# Designing a minibinder for an integron gene cassette protein

The target is an integron gene cassette protein from an uncultured bacterium.

Target sequence: MKLTTKLTTALVVLFTCLSVSAQETTTSGDEKRVALNEVAVAHDDDGVAALQGTLRTTALNRSPESPVTNVRLIIKNTSGISYAFISGVVTFYDSAGIRCGEGVFKADALAVDESFDSDSPGVRIRCEATTWRIVATNLLPRVPPTPPTRQP

Starting binder: MSAREIYREDYKEFEKELKKQTKRVKYFIKISDSENFKKSGRNLLKDYKRLLKRFKKLLNAEKFDEDEAIYIKIQLNSAEDDIDIILDKYKEAQ

Here is the predicted structure of the unmutated complex.
């Protein structure tokens, strides 16, 4: 059937593409919101926990007229691999679940178990925040060290 | 001019930017010998395209959620910066 020849070729290519797309459809932006005193976790593309976030101090809440702008965020690499570059977003929510604070964090190099203090001057928390989360935007692995060729 | 119409102009500018960034990243993927940098570049483009699709859906929705539009723009701008950073780090590793 001539119609099936074209459709069969398109279906095979489409089926292959759909299979690849389906296996990568996990939403990287759906990180759990946690209480302000709890550790936030961001995952890599494989769903493995990669970053932990901790808020430094409790000066995070205030009013729309006096927003918090000096948010100190500690980001730790818990992935077991060193990164040459990381980036992500942090978001804050009120008790009704409405987002009222957003920021970006980036680091040039983050070794295994290393932490950095993200002084994010662009974050403005406009509410009485009760929960927060982090999402990894990019996790660029550093070239891993070549294993020693002389193993016992 | 409505907020929605202002953001439609922003969407058009990000669409133009996607074409430019796609050329940059595709050229980089073609010449790069690093699978980590290639994967990072592909993921950044994929994320940029996904964010634009969400932006378009938001702009066409019955009720316009401006707070979500602001958040999408923050992510689009961050992805552009990340592409620059990735390409610079590759050049430094040469």
């Amino acid at each position: 059937m001539k119609l099936t020849t074209k459709l069969t070729t398109a279906l095979v290519v489409l089926f292959t593409c759909l299979s690849v797309s389906a296996q990568e459809t996990t939403t990287s932006g759906d990180e759990k919101r946690v209480a302000l005193n709890e550790v936030a976790v961001a995952h890599d593309d494989d769903g493995v926990a990669a970053l932990q976030g901790t808020l430094r101090t409790t000066a995070l809440n205030r009013s729309p007229e006096s927003p918090v702008t000096n948010v100190r965020l500690i980001i730790k690499n818990t992935s077991g691999i060193s990164y040459a570059f990381i980036s992500g977003v942090v978001t804050f929510y009120d008790s009704a679940g409405i987002r009222c604070g957003e920021g970006v964090f980036k680091a040039d190099a983050l070794a295994v178990d290393e932490s950095f203090d993200s002084d994010s001057p662009g974050v403005r928390i406009r509410c009485e925040a009760t929960t927060w989360r982090i999402v990894a935007t990019n996790l660029l692995p550093r070239v891993p060290p070549t294993p020693p060729t002389r193993q016992p | 001019m409505s907020a929605r119409e202002i953001y439609r102009e922003d969407y058009k500018e990000f669409e133009k930017e996607l074409k430019k960034q796609t050329k940059r990243v595709k050229y980089f993927i073609k010449i790069s010998d690093s699978e980590n940098f290639k994967k990072s570049g592909r993921n950044l483009l994929k994320d940029y395209k996904r964010l634009l699709k969400r932006f378009k859906k938001l702009l066409n929705a019955e009720k316009f959620d401006e707070d979500e539009a602001i958040y999408i723009k923050i992510q689009l701008n961050s992805a552009e910066d990340d592409i620059d950073i990735i390409l610079d780090k590759y050049k430094e590793a040469q």

All structures and binding outcomes here are computer predictions, not measurements.

## 1. Arg50, Asp82 and Ile85

What happens with tyrosine in place of the binder's Arg50, glutamate in place of Asp82 and valine in place of Ile85? On the target, Arg50 grazes Ser28, Asp82 and Ile85 rest against Phe85, and Asp82 also hydrogen-bonds to Ser87 and forms a salt bridge with Lys106.

Binding is predicted to weaken greatly, so the starting design remains the reference, the best so far. The binder shifts, Glu82 keeps only Phe85, and binder Ser78 loses its backbone hydrogen bond to target Lys106. Glutamate may be too long here, though no edit is tested alone.

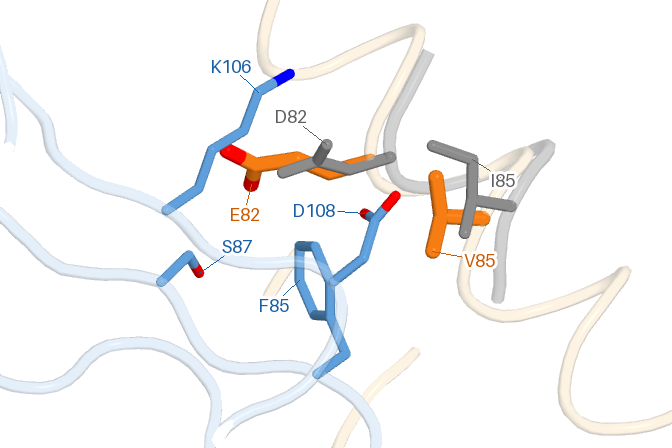
Glutamate in place of Asp82 and valine in place of Ile85 near target Phe85, Ser87, Lys106 and Asp108, with the old binder overlaid on the new pose (old side chains gray, new orange, target residues blue). Here and below, any dashes link polar atoms that lie close in one sampled model; the description keeps to bonds found in a majority of the models.

## 2. Asp81

The binder's Asp81 only brushes target Lys106. What does tyrosine do in its place?

It is predicted to weaken binding. The ring hardly reaches Lys106 either, and the binder moves, gaining contacts elsewhere. Removing a negative charge near the lysine may be the cost.

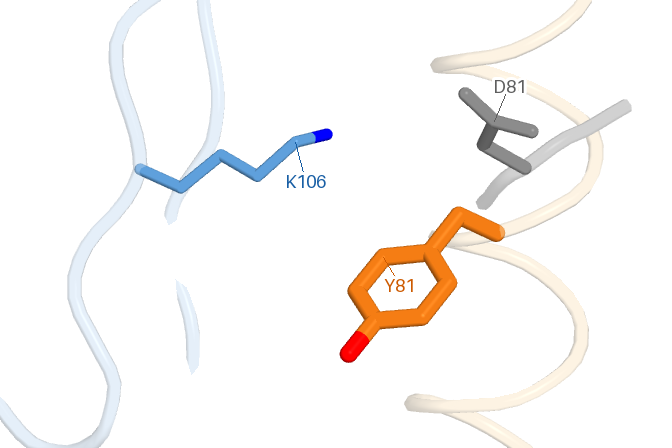
Tyrosine in place of Asp81, beside target Lys106.

## 3. Asp67, Glu68 and Asp82

How does the binder fare with valine in place of Asp67, leucine in place of Glu68 and glutamate in place of Asp82? Asp67 makes a backbone hydrogen bond and Glu68 a salt bridge with target Arg99, while Asp82 meets target Phe85, Ser87 and Lys106.

Predicted binding weakens sharply. The binder cannot be placed reliably, so its contacts are unknown. Glu82 is again a suspect, as is the loss of two acids near an arginine.

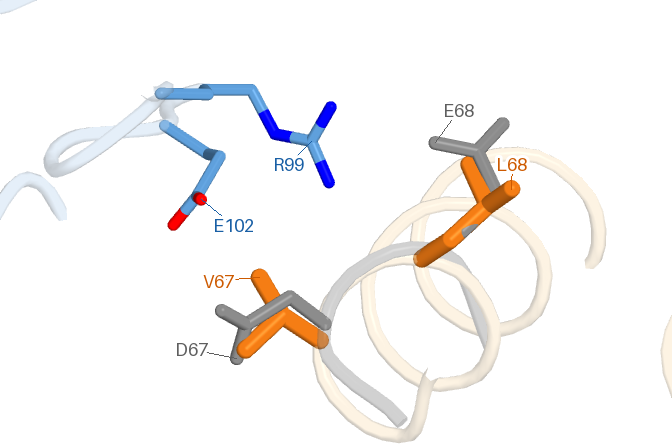
Valine in place of Asp67 and leucine in place of Glu68, overlaid on the earlier pose near target Arg99 and Glu102.

## 4. Lys46

Does leucine in place of the binder's Lys46, which has no lasting target contact, make a difference?

The edit is predicted to weaken binding. Leucine finds no steady partner either, but the binder shifts, exchanging links to target Asp45, Arg99 and Asn138 for others.

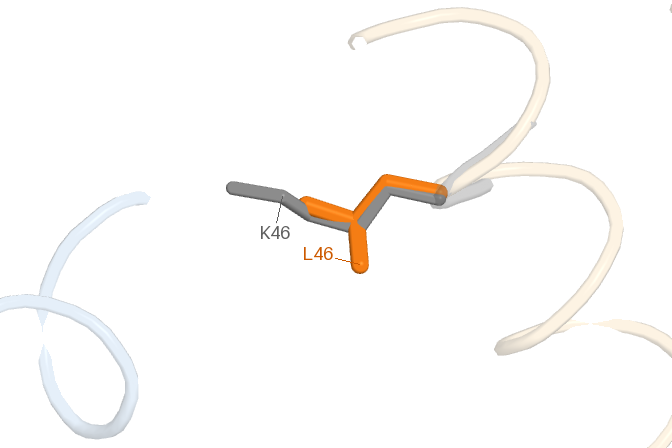
Leucine in place of Lys46, with the old binder overlaid on the new pose.

## 5. Lys46 again

What about a polar residue, asparagine, in place of the same lysine?

Modelled binding weakens here too. The pose moves, and Asn46 makes no stable contact. Both replacements remove a positive charge, which may matter, but the contacts do not explain the result.

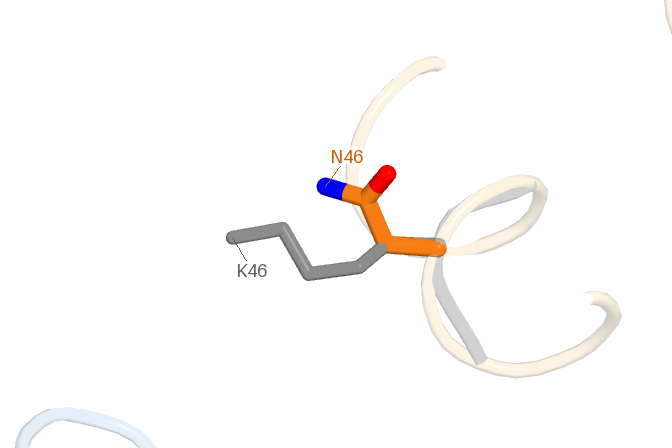
Asparagine in place of Lys46, with the old binder overlaid on the new pose.

## 6. Gln75

Gln75, on the binder's third helix, lightly touches target Val89. What follows from leucine in its place?

This step is predicted to strengthen binding and becomes the reference. Leu75 settles against Val89, whose nonpolar side chain probably suits it better than an amide. Binder Arg54 and Asp67 also gain salt bridges to target Glu102 and Arg126, respectively.

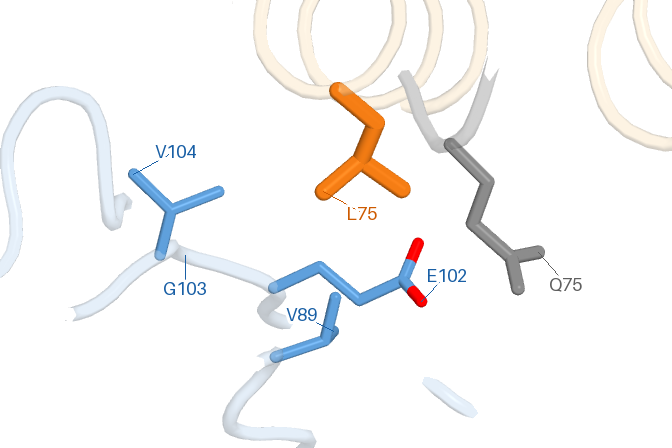
Leucine in place of Gln75, among target Val89, Glu102, Gly103 and Val104.

## 7. Leu75

With Leu75 now against target Val89, what does alanine do in its place?

Predicted binding strengthens again, and Ala75 is carried forward. It only skims target Val104, but the binder resettles: its Tyr71 meets target Gly103, and its Lys89 hydrogen-bonds to the backbone of target Asp108. A small nonpolar residue may let the helix sit better.

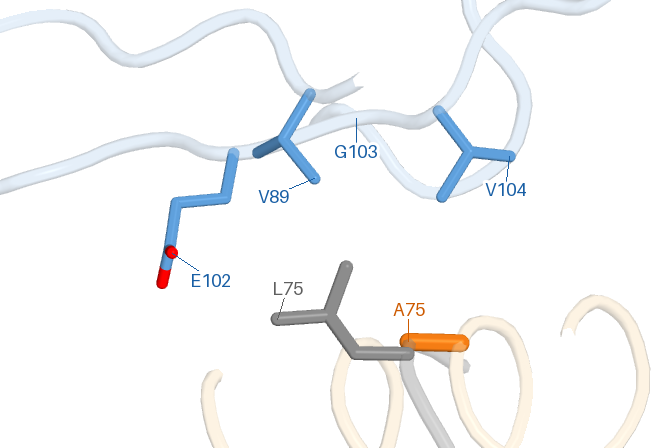
Alanine in place of Leu75, among target Val89, Glu102, Gly103 and Val104.

## 8. Ser34

Ser34 lies in a binder loop without a regular target partner. How does tyrosine fare in its place?

Binding is predicted to weaken severely, and no dependable bound arrangement emerges. The bulky ring might disturb the loop, but there are no contacts to judge by.

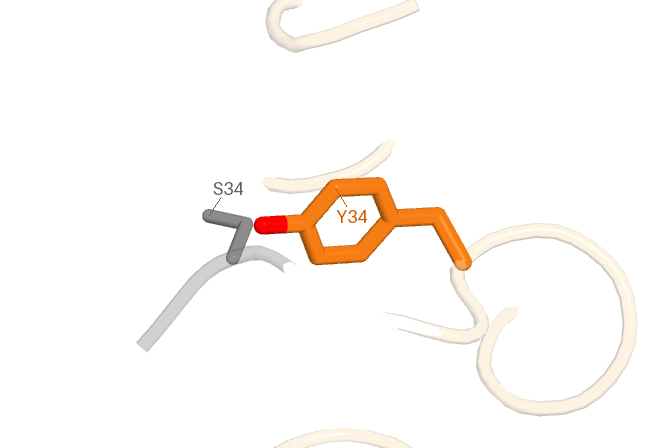
Tyrosine in place of Ser34, overlaid on the earlier pose.

## 9. Asp47, Glu68 and Ile70

What comes of tyrosine in place of Asp47, lysine in place of Glu68 and tyrosine in place of Ile70? Asp47, on the binder's second helix, grazes target Thr137, Glu68 pairs with target Arg99, and Ile70 leans on target Arg124.

Together they are predicted to strengthen binding, and all three join the reference. Tyr47 covers target Val89 and Thr137, Tyr70 lies against target Gly122 and Arg124, and Lys68 scarcely reaches Arg99. Binder Asp81 gains a salt bridge to target Lys106. The broad rings plausibly outweigh the lost pairing, though no edit can be credited separately.

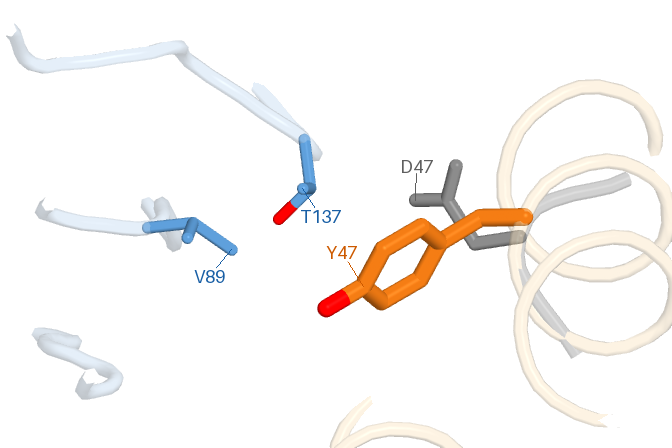
Tyrosine in place of Asp47, beside target Val89 and Thr137.

## 10. Asn36, Ile74 and Ala75

What if the binder has alanine in place of Asn36, methionine in place of Ile74 and serine in place of Ala75? The old residues touch target Pro141, Pro121 and, faintly, Val104, respectively.

Computed binding is far weaker. Ala36 keeps Pro141, Met74 moves onto target Glu102, Gly103 and Gly122, and Ser75 brushes Glu102, which loses its salt bridge to binder Arg54. Methionine's length or serine's polarity may unsettle this patch.

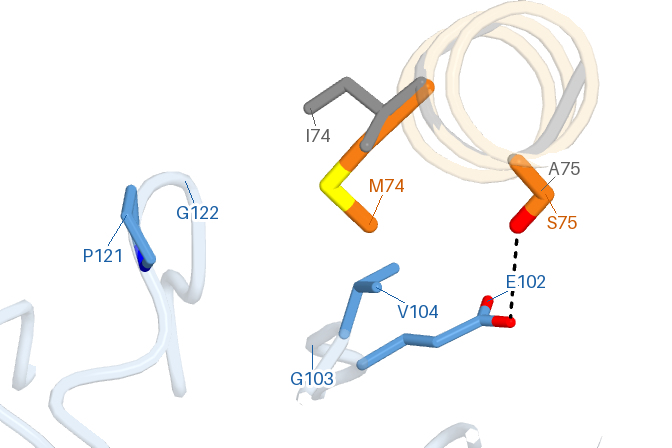
Methionine in place of Ile74 and serine in place of Ala75 near target Glu102, Val104 and Pro121, with the old binder overlaid on the new pose.

## 11. Asn43

The binder's Asn43 hydrogen-bonds to target Asp45. What is the effect of tyrosine in its place?

A large weakening of binding is predicted. Tyr43 rests on target Thr137 instead, and binder Lys39 and Asp81 lose their holds on target Asp45 and Lys106. The new packing apparently cannot replace those links.

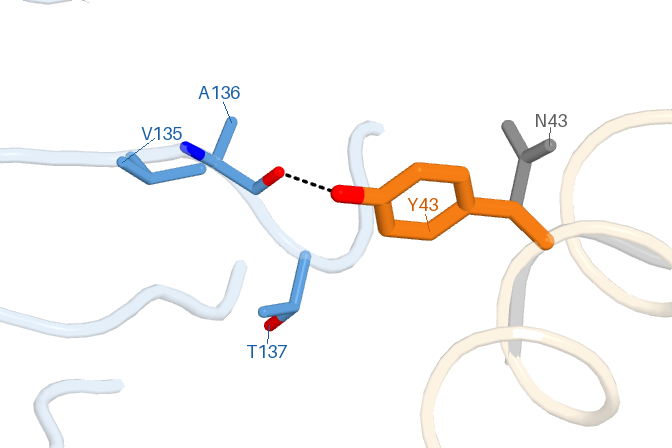
Tyrosine in place of Asn43 near target Val135, Ala136 and Thr137, with the old binder overlaid on the new pose.

## 12. Asn36, Tyr71 and Asp81

How about aspartate in place of the binder's Asn36, serine in place of Tyr71 and glutamate in place of Asp81? Asn36 touches target Pro141, Tyr71 spans target Glu102, Gly103 and Gly122, and Asp81 pairs with target Lys106.

Predicted binding is essentially unchanged, and the reference stays. Asp36 and Glu81 keep the same partners, while Ser71 hydrogen-bonds to the backbone of Glu102 and Gly122, perhaps compensating for the missing ring.

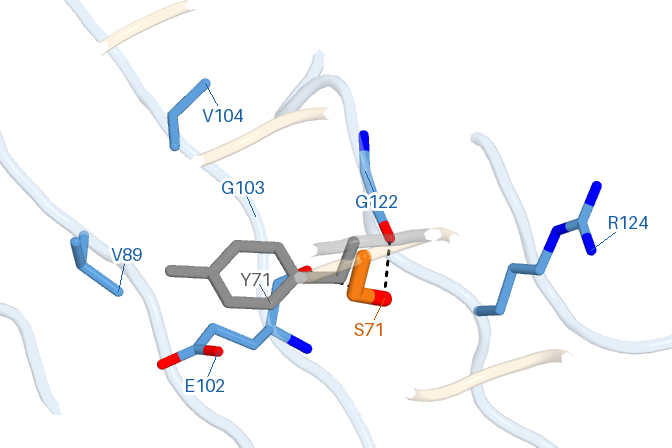
Serine in place of Tyr71, near target Glu102, Gly103 and Gly122.

## 13. Lys39

What does tyrosine do in place of the binder's Lys39, which lies against target Asp45?

It is predicted to weaken binding greatly. Tyr39 adds a hydrogen bond to Asp45, yet binder Tyr47, Asp67 and Tyr70 all lose some packing. A positive charge may suit this acidic neighbour better.

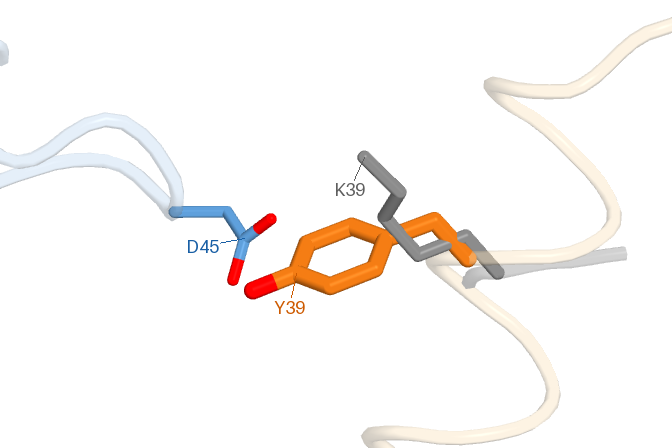
Tyrosine in place of Lys39, beside target Asp45.

## 14. Asp82

The binder's Asp82 touches target Phe85 and bonds with Ser87 and Lys106 there. How does phenylalanine serve in its place?

Binding is expected to weaken. The ring contacts all three but cannot make the polar bonds, and binder Ser78 and Asp81 also lose theirs to Lys106. Aspartate seems to hold this network together.

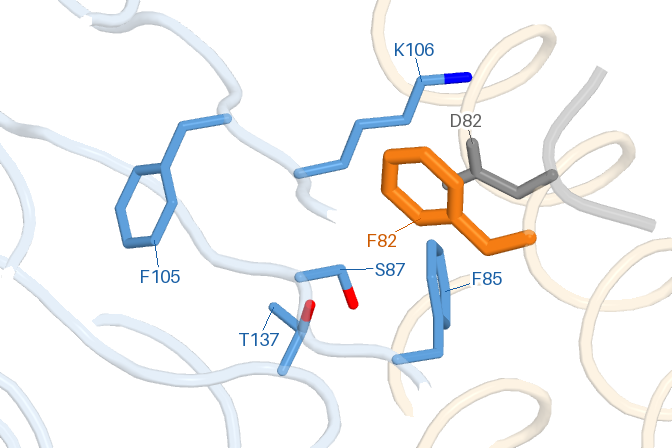
Phenylalanine in place of Asp82, near target Phe85, Ser87 and Lys106.

## 15. Tyr70

What happens with glutamate in place of the binder's Tyr70, which covers target Gly122 and Arg124?

The prediction is weaker binding. Despite the nearby arginine, Glu70 finds no steady partner, and binder Ile74 leaves target Pro121. This spot appears to prefer packing to charge.

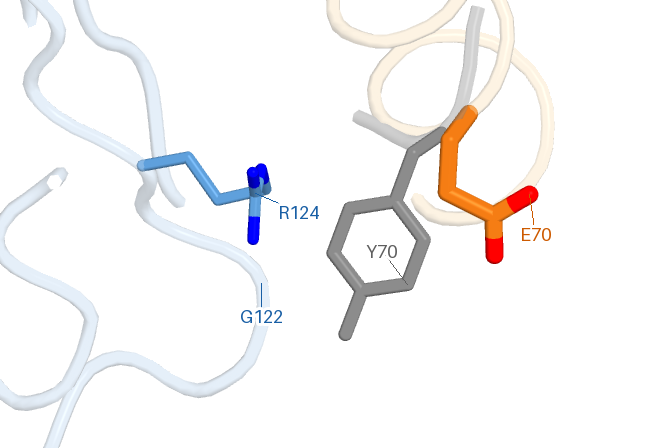
Glutamate in place of Tyr70, beside target Gly122 and Arg124.

## What the predictions favor

The best design is the reference from step 9, carrying Tyr47, Lys68, Tyr70 and Ala75. It is predicted to bind far more strongly than the start.

Final binder: MSAREIYREDYKEFEKELKKQTKRVKYFIKISDSENFKKSGRNLLKYYKRLLKRFKKLLNAEKFDEDKAYYIKIALNSAEDDIDIILDKYKEAQ

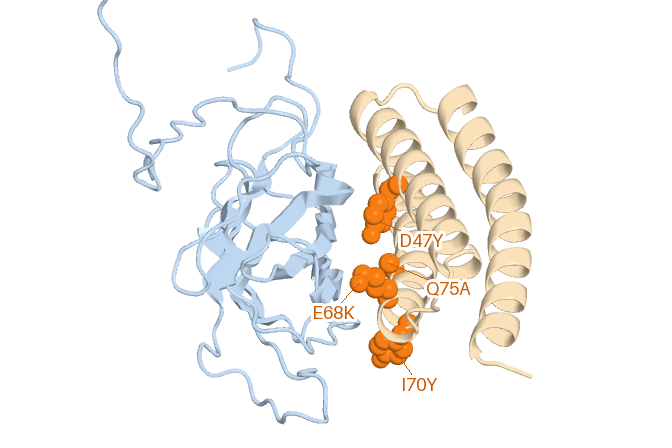
The final complex, with the target pale blue, the binder pale orange and side chains that differ from the start as orange spheres.

The binder's second and third helices carry the interface. On the third, the predictions favor a short acid at 82, with Ser78 and an acid at 81, around target Lys106. They also favor a small nonpolar residue at 75 and a broad ring at 70, while 71 may accept serine as well as tyrosine. Binder Asp67 pairs with target Arg124 and Arg126, and binder Lys89 with target Asp108.

On the second helix, they favor Lys39 and Asn43 facing target Asp45, and probably tyrosine at 47 over target Val89 and Thr137. They argue against tyrosine at binder positions 34, 39, 43 and 81, against larger residues at 82, and against assuming that a residue without contacts, such as binder Lys46, is free to change.